The target is primosomal replication protein N from Gammaproteobacteria, a protein that helps restart stalled DNA replication. The binding site covers the strand at the end of its chain, parts of the neighbouring strands and a nearby helix.

Target sequence: MNRLHLTGTLGKVPKLETSPSGIEHLQLVIEHRSMQPEAGMNRQSYVRIQVVLSGEGLQHWLEKLTVGCEVLAEGFLHRHEDSNGSPRLVLHAQHLELI

Starting nanobody: QVQLVESGGGSVQPGESLRLSCQASGRLSDFAILAWYRQAPGKQRELVARIFDFGSEEYGDSAWGRFTISRDNTRNTVYLQMTSLNVEDTAVYYCNGRIRRGGRIVELEDYWGRGTQVTVSS

Backbone model:
């Protein structure tokens, strides 16, 4: 099983990139803060993660996805490498909701 | 039209408990998110608790550890169980429901109740 639900706010202006095949890739950064019970104690959880949503017809939604808006992303984690070869986790969103 | 009606507000003393109810006119299962918000005089409305249709719950800082959100789909009712109440919890409490509209980037349509007053005083 590789399924994640994450709520948070957009930390950066979204970017839309289109591959040569015509597939659009909407790139987001989600910032999340919560209190989580762990081992009988309360832990502050802070997450900042890159999120990508891929598909068609995404351009019209860019105006609604502003910095600070709250979203729910649902998808799976995948490991990417940056330009230096360093690994990072990216959330591949299958659904995105403005909440 | 979707309607949300709160009940169970009232006056209590510090340290007491109170349970709020919110009845929906439609099916509760149609909501992606059900939530309680509150607004004290002179303050902005703030999230108290919310529950997602996939079952996860989130709580505002002031409610964490003291309040519990739950739902009963057969009664079309969402609840807020409040314990260890203090004077800072005095506010109008609002039921909120959000319904999905759209495809993969989903906009949520908001529905609000009229609110129920909770007063905590010695």
């Amino acid at each position: 099983m590789n399924r994640l639900h994450l709520t948070g706010t957009l930390g950066k202006v979204p970017k839309l990139e289109t591959s040569p095949s015509g597939i659009e890739h909407l790139q987001l950064v989600i910032e999340h803060r919560s209190m989580q019970p762990e081992a009988g104690m309360n832990r502050q959880s802070y997450v900042r993660i890159q999120v990508v949503l891929s598909g068609e017809g995404l351009q019209h939604w860019l105006e609604k996805l502003t910095v600070g808006c709250e979203v729910l992303a649902e998808g799976f984690l995948h490991r990417h490498e940056d330009s230096n070869g360093s690994p990072r986790l990216v959330l591949h969103a299958q659904h995105l909701e403005l909440i | 039209q979707v309607q949300l009606v709160e009940s169970g507000g009232g006056s209590v003393q510090p340290g007491e408990s109170l349970r709020l109810s919110c009845q929906a006119s439609g099916r509760l299962s149609d909501f992606a998110i059900l939530a309680w918000y509150r607004q004290a005089p002179g303050k902005q409305r703030e999230l108290v608790a919310r529950i997602f249709d996939f079952g996860s719950e989130e709580y505002g800082d002031s409610a964490w550890g003291r309040f519990t959100i739950s739902r009963d789909n057969t009664r079309n009712t969402v609840y807020l169980q409040m314990t260890s109440l203090n004077v800072e919890d005095t506010a109008v409490y609002y039921c909120n429901g959000r319904i999905r509209r759209g495809g993969r980037i989903v906009e949520l349509e908001d529905y609000w109740g009229r609110g129920t007053q909770v007063t905590v005083s010695s």

Numbering is sequential along each chain. All structures here are computed, and every statement about binding comes from a predicted rating of the interface, not from a measurement.

At the start, the nanobody's CDR3 loop runs alongside the target's last strand, making backbone hydrogen bonds to Leu96 and Leu98. CDR2 faces the target's His5, Thr7, Glu70 and Leu72, while CDR1 touches its Ile99. Each step mutates the best design so far, called the baseline, and is compared with it.

## Step 1: V106S

With V106S, predicted affinity increases. The binder's Val106 in CDR3 makes backbone hydrogen bonds to the target's Leu96 and Leu98 and rests against Glu97. Serine keeps the bonds and gives up the side-chain contact. A small polar residue may be a better neighbour for glutamate, though no new contact explains the gain. Ser106 enters the baseline.

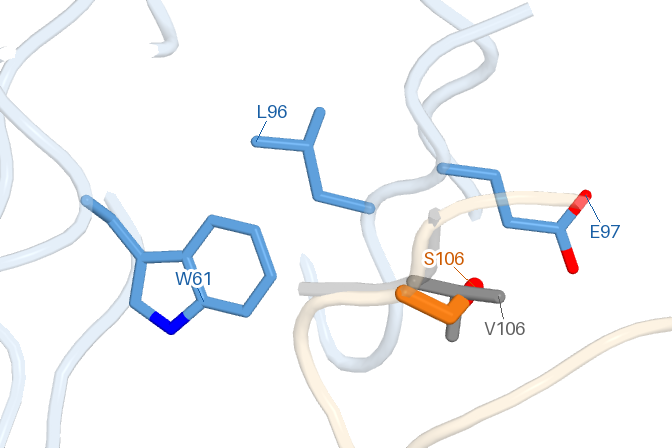
V106S, with the old side chain in gray, the new one in orange and the target's Trp61, Leu96 and Glu97 in blue. These views use one predicted model apiece and draw its polar contacts as dashes; only those that persist from model to model count as bonds in the text.

## Step 2: R104L

R104L leaves predicted affinity essentially unchanged. In CDR3, Arg104 lies against the target's Leu53 and hydrogen-bonds to the backbones of Ser54 and Leu96. Leucine loses the Ser54 bond but adds packing on Leu58 and Gln94, and nearby binder residues pick up contacts with the last strand. These changes appear to cancel out, and Arg104 stays.

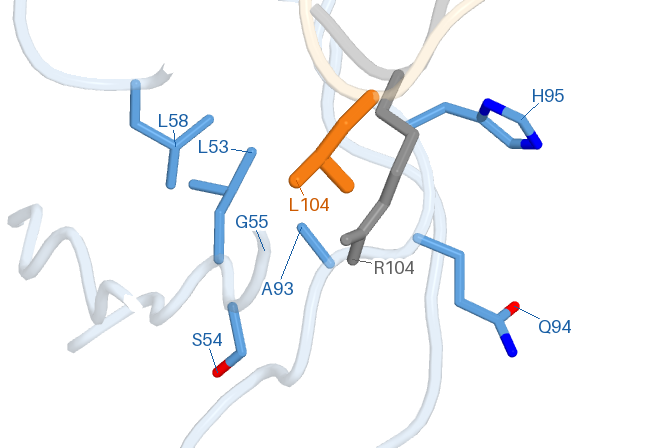
R104L near the target's Leu53, Ser54, Leu58 and Gln94.

## Step 3: R104N

The modelled interface deteriorates with R104N. Asparagine still touches the target's Leu53 and keeps the backbone bond to Leu96, but loses the bond to Ser54. Being short and polar, it probably cannot compensate with wider packing as leucine does. Contacts gained by the binder's Ile105 and Leu108 do not rescue it.

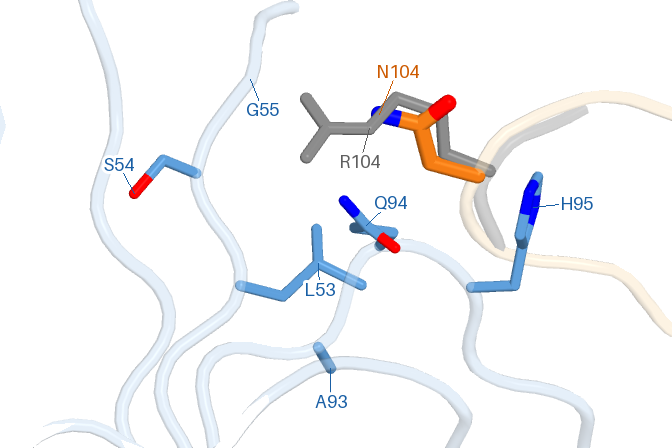
R104N beside the target's Leu53, Ser54 and Gln94.

## Step 4: R104K

R104K is predicted to be tolerated. Lysine, long and positively charged like arginine, preserves the bonds to the target's Ser54 and Leu96, although the packing on Leu53 goes. The position seems content with either a reach to Ser54 or broader nonpolar contact. The baseline keeps arginine.

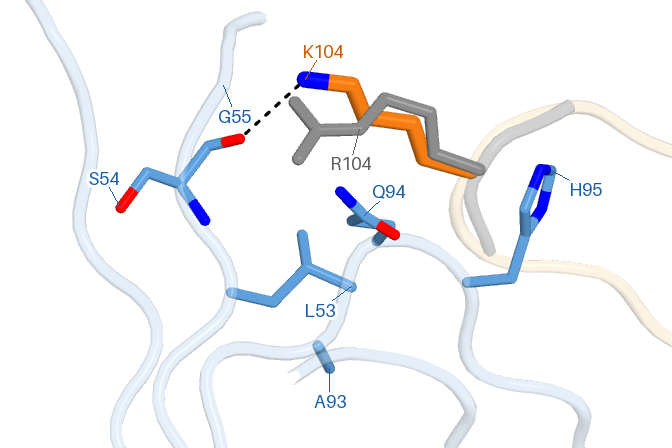
R104K with the target's Leu53, Ser54 and Gly55.

## Step 5: R50W

Predicted affinity decreases sharply with R50W. Arg50 in CDR2 forms a salt bridge with the target's Glu70, which a bulky, neutral tryptophan cannot reproduce. The variant has no reliable binding pose, so lost charge and crowding are both possible causes.

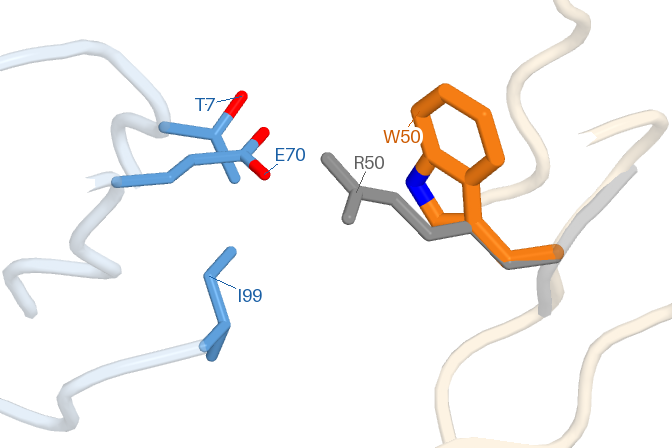
R50W laid onto the earlier design's pose, near the target's Thr7, Glu70 and Ile99.

## Step 6: I33P

I33P is predicted to be severely damaging. The binder's Ile33 in CDR1 makes a hydrophobic contact with the target's Ile99, and with proline the complex can no longer be modelled confidently. Proline is shorter, lacks a backbone NH and restricts the chain, so it may disturb the nanobody's local shape as well as that contact.

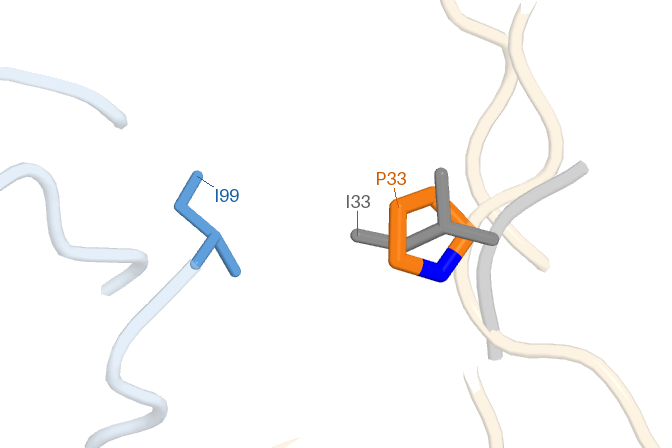
I33P next to the target's Ile99.

## Step 7: S106R

Predicted affinity holds steady with S106R. Arginine retains serine's backbone bonds and adds a salt bridge to the target's Glu97, a hydrogen bond to His95 and packing on both. The richer contacts bring no net benefit, perhaps because immobilising and desolvating a long charged side chain has a cost. Ser106 remains.

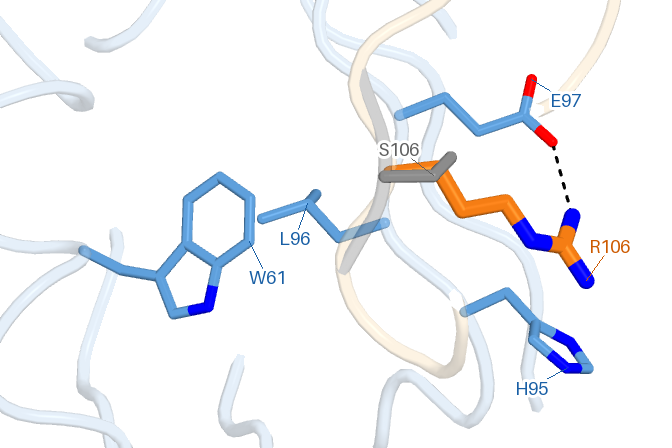
S106R alongside the target's His95, Leu96 and Glu97.

## Step 8: F54E

The modelled interface deteriorates badly with F54E. Phe54 in CDR2 covers the target's His5 and Leu72, whereas the glutamate variant finds no convincing placement. A negative charge is likely a poor substitute for a nonpolar ring against leucine, especially on a surface that already carries glutamates.

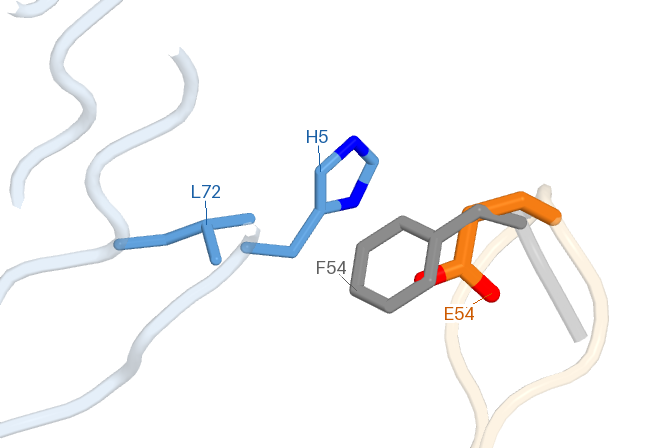
F54E facing the target's His5 and Leu72.

## Step 9: L108G

L108G brings a large decrease in predicted affinity. The binder's Leu108, late in CDR3, sits against the target's Ile99. Glycine removes that hydrophobic side chain and makes the backbone more flexible, and either effect could explain why no dependable pose emerges.

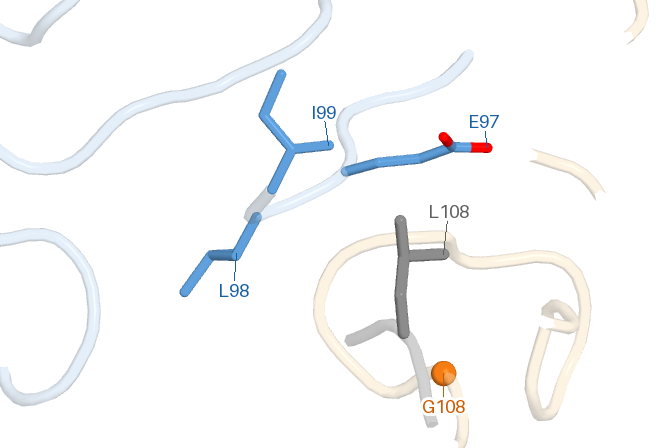
L108G laid onto the earlier design's pose, by the target's Glu97, Leu98 and Ile99.

## Step 10: R101G+L108M

With R101G+L108M, the modelled interface improves greatly. Both mutations are in CDR3. Arg101 has no consistent target contact, and the glycine replacing it only grazes Glu97. Met108 keeps leucine's contact with the target's Ile99, adds packing on Glu97 and makes a backbone hydrogen bond to Leu98.

Elsewhere in the binder, Arg98 reaches the target's Ile99, Ser106 hydrogen-bonds to Glu97 and Glu107 meets Leu98, while Phe52 leaves Leu72 and Arg100 loses its salt bridge to Glu97. A pliable glycine and a flexible methionine may together seat the loop better, but their shares cannot be separated here. Both join the baseline.

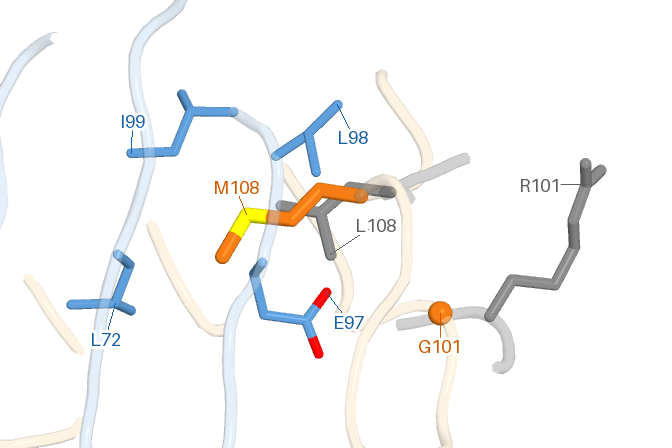
R101G+L108M with the target's Leu72, Glu97, Leu98 and Ile99.

## Step 11: R98F

R98F is predicted to be highly damaging. The binder's Arg98, at the start of CDR3, leans on the target's Ile99. Phenylalanine might seem a natural partner for isoleucine, yet it yields no trustworthy complex. The rigid ring may not fit, or the charge may matter near the target's chain end; the contacts do not settle it.

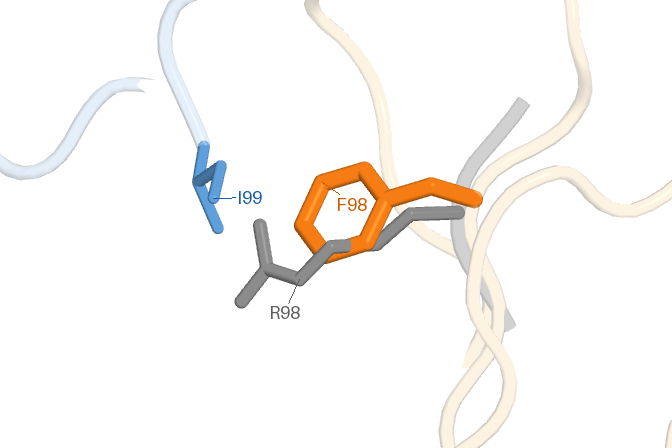
R98F laid onto the earlier design's pose, beside the target's Ile99.

## Step 12: F54M+S106Y

Predicted affinity decreases steeply with F54M+S106Y. In the baseline, the binder's Phe54 covers the target's His5 and Leu72, while Ser106 bonds to the backbone of the last strand and to Glu97. The double mutant lacks a confident pose, so this step alone cannot show which change is responsible.

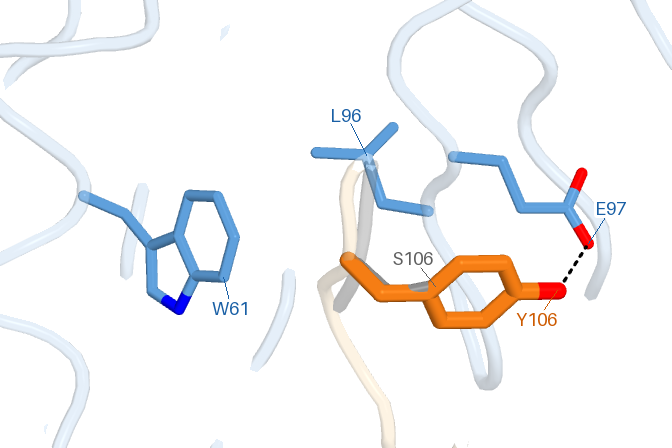
S106Y, one mutation of the pair, near the target's Trp61, Leu96 and Glu97.

## Step 13: F54M

On its own, F54M is predicted to be tolerated. Methionine keeps the contact with the target's His5 but not Leu72, and the binder's Ile105 slips off Leu53. A sizeable nonpolar side chain seems sufficient here, and Phe54 is retained.

This points to Tyr106, alone or in combination, as the trouble in step 12. Since arginine fits at 106 in an earlier baseline, the ring's rigid shape is a likelier cause than length.

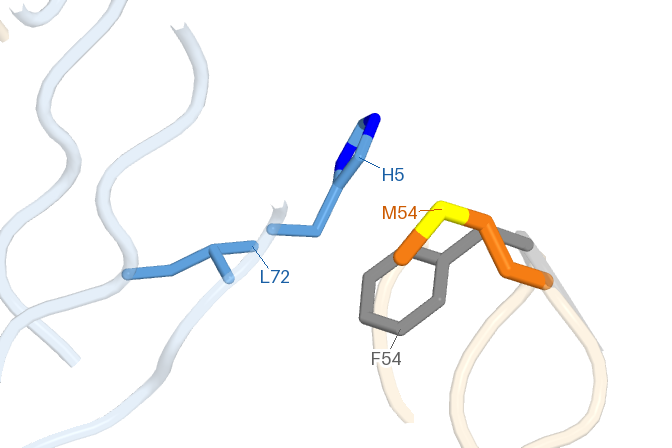
F54M against the target's His5 and Leu72.

## Step 14: I105V

I105V makes no appreciable difference to the modelled interface. Ile105 in CDR3 nestles among the target's Leu53, Trp61 and Leu96, and valine touches the same residues. This hydrophobic patch seems to accept a slightly smaller branched side chain. The baseline keeps isoleucine.

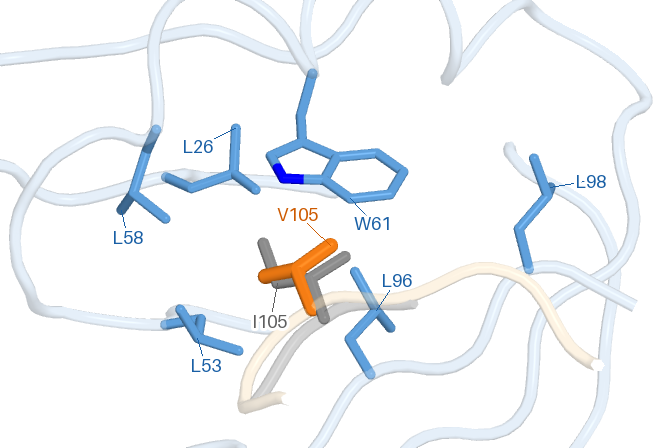
I105V among the target's Leu26, Leu53, Leu58, Trp61, Leu96 and Leu98.

## Step 15: E107R

E107R is predicted to be advantageous. Glu107 in CDR3 touches the target's Trp61 and Leu98 and forms a salt bridge with Lys64, while arginine keeps only the Leu98 contact. These losses do not explain the gain. Possibly the exposed salt bridge is worth little, and positive charge better suits the site's glutamates. Arg107 is carried forward.

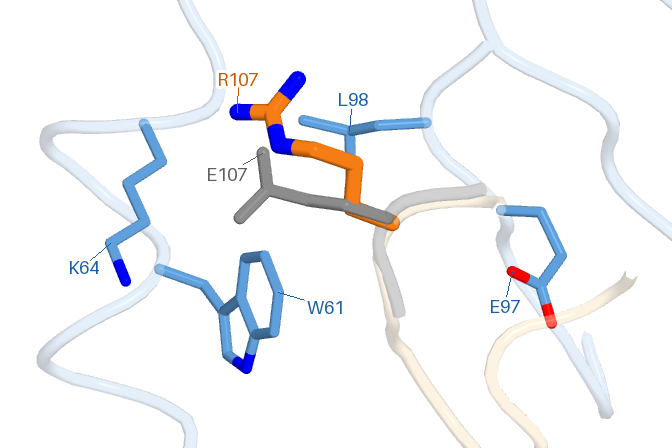
E107R near the target's Trp61, Lys64, Glu97 and Leu98.

## Step 16: F52K

The modelled interface deteriorates drastically with F52K. Phe52 in CDR2 lies on the target's Thr7, and with lysine the nanobody cannot be placed with confidence. A flat nonpolar ring probably fills this space in a way a flexible, charged chain cannot, so positive charge is not welcome everywhere.

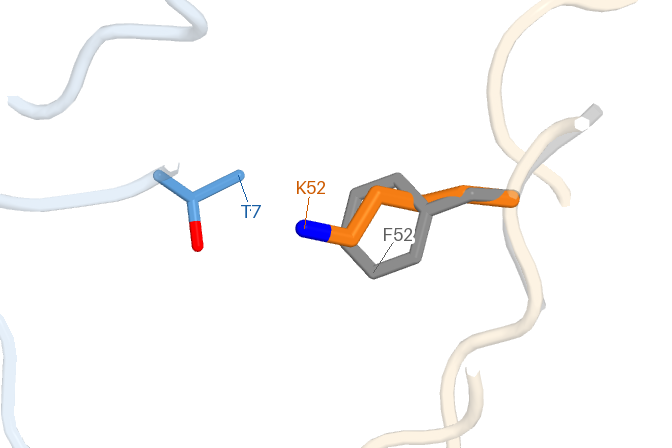
F52K laid onto the earlier design's pose, next to the target's Thr7.

## Step 17: M108S

With M108S, predicted affinity decreases. In the current baseline, the binder's Met108 spans the target's Leu72, Glu97 and Ile99. Serine keeps the backbone bond to Leu98 and adds hydrogen bonds to Glu97 and Leu98, but loses Leu72 and Ile99. Hydrophobic coverage appears to be worth more here than extra polar contacts, so methionine stays.

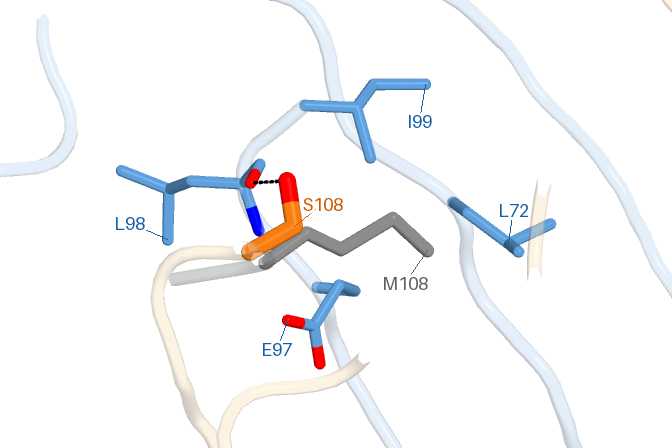
M108S with the target's Leu72, Glu97, Leu98 and Ile99.

## Step 18: G103R

G103R has a neutral effect on predicted affinity. Whether glycine or arginine, this CDR3 residue only brushes the target's His95 and Glu97, so the new side chain probably points into solvent. The binder's Gly102 gains a backbone hydrogen bond to Glu97 without changing the outcome, and Gly103 is kept.

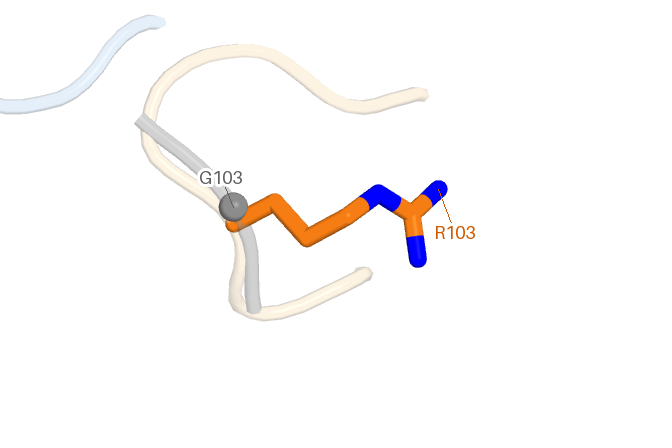
G103R, with no target residue close enough to be drawn.

## Step 19: G101M

G101M is predicted to be damaging. By now the backbone of the binder's Gly101 hydrogen-bonds to the target's Glu97, whereas methionine makes no lasting contact. The binder's Arg100 also loses a salt bridge to the target's Glu74, and Met108 leaves Leu72. New contacts from Phe52 and Gly103 in the binder do not make up for this. Glycine likely permits a loop shape that larger residues disfavor, and it stays.

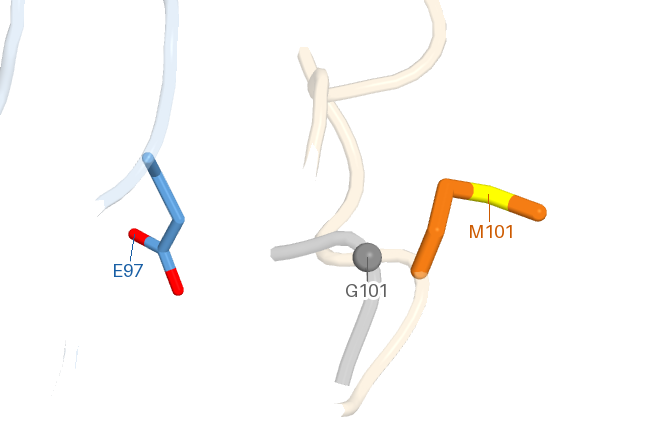
G101M beside the target's Glu97.

## The final design

The best design overall is the baseline from step 15, carrying R101G+V106S+E107R+L108M, all in CDR3. Its complex is modelled with confidence, and its predicted affinity is far higher than that of the starting nanobody.

Final nanobody: QVQLVESGGGSVQPGESLRLSCQASGRLSDFAILAWYRQAPGKQRELVARIFDFGSEEYGDSAWGRFTISRDNTRNTVYLQMTSLNVEDTAVYYCNGRIRGGGRISRMEDYWGRGTQVTVSS

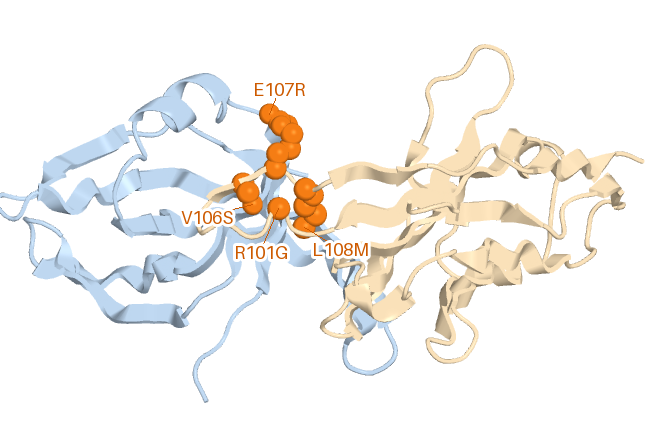
The whole final complex, with the target in pale blue, the binder in pale orange and side chains that differ from the start as orange spheres.

## What this target wants

The predictions favor a CDR3 that pairs with the target's last strand, with binder positions 104, 106 and 108 making backbone hydrogen bonds to Leu96 and Leu98. Hydrophobic side chains support that pairing: isoleucine or valine at 105 for the patch around the target's Trp61, and a long nonpolar residue such as methionine at 108 to cover its Leu72 and Ile99.

Around this core, the models prefer glycine at binder position 101, serine or arginine at 106, and arginine over glutamate at 107. Position 104 accepts arginine, lysine or leucine, and 103 has room for arginine. They also favor keeping the binder's Arg50 opposite the target's Glu70, Ile33 and Arg98 against its Ile99, Phe52 on its Thr7, and phenylalanine or methionine at 54 over its His5.

On the binder, the predictions argue against lysine at 52, glutamate at 54, proline at 33, methionine at 101, asparagine at 104, very small residues at 108, and aromatic rings at 50, 98 and probably 106. Extra hydrogen bonds and salt bridges do not reliably raise predicted affinity here, and are a poor trade when they cost hydrophobic packing.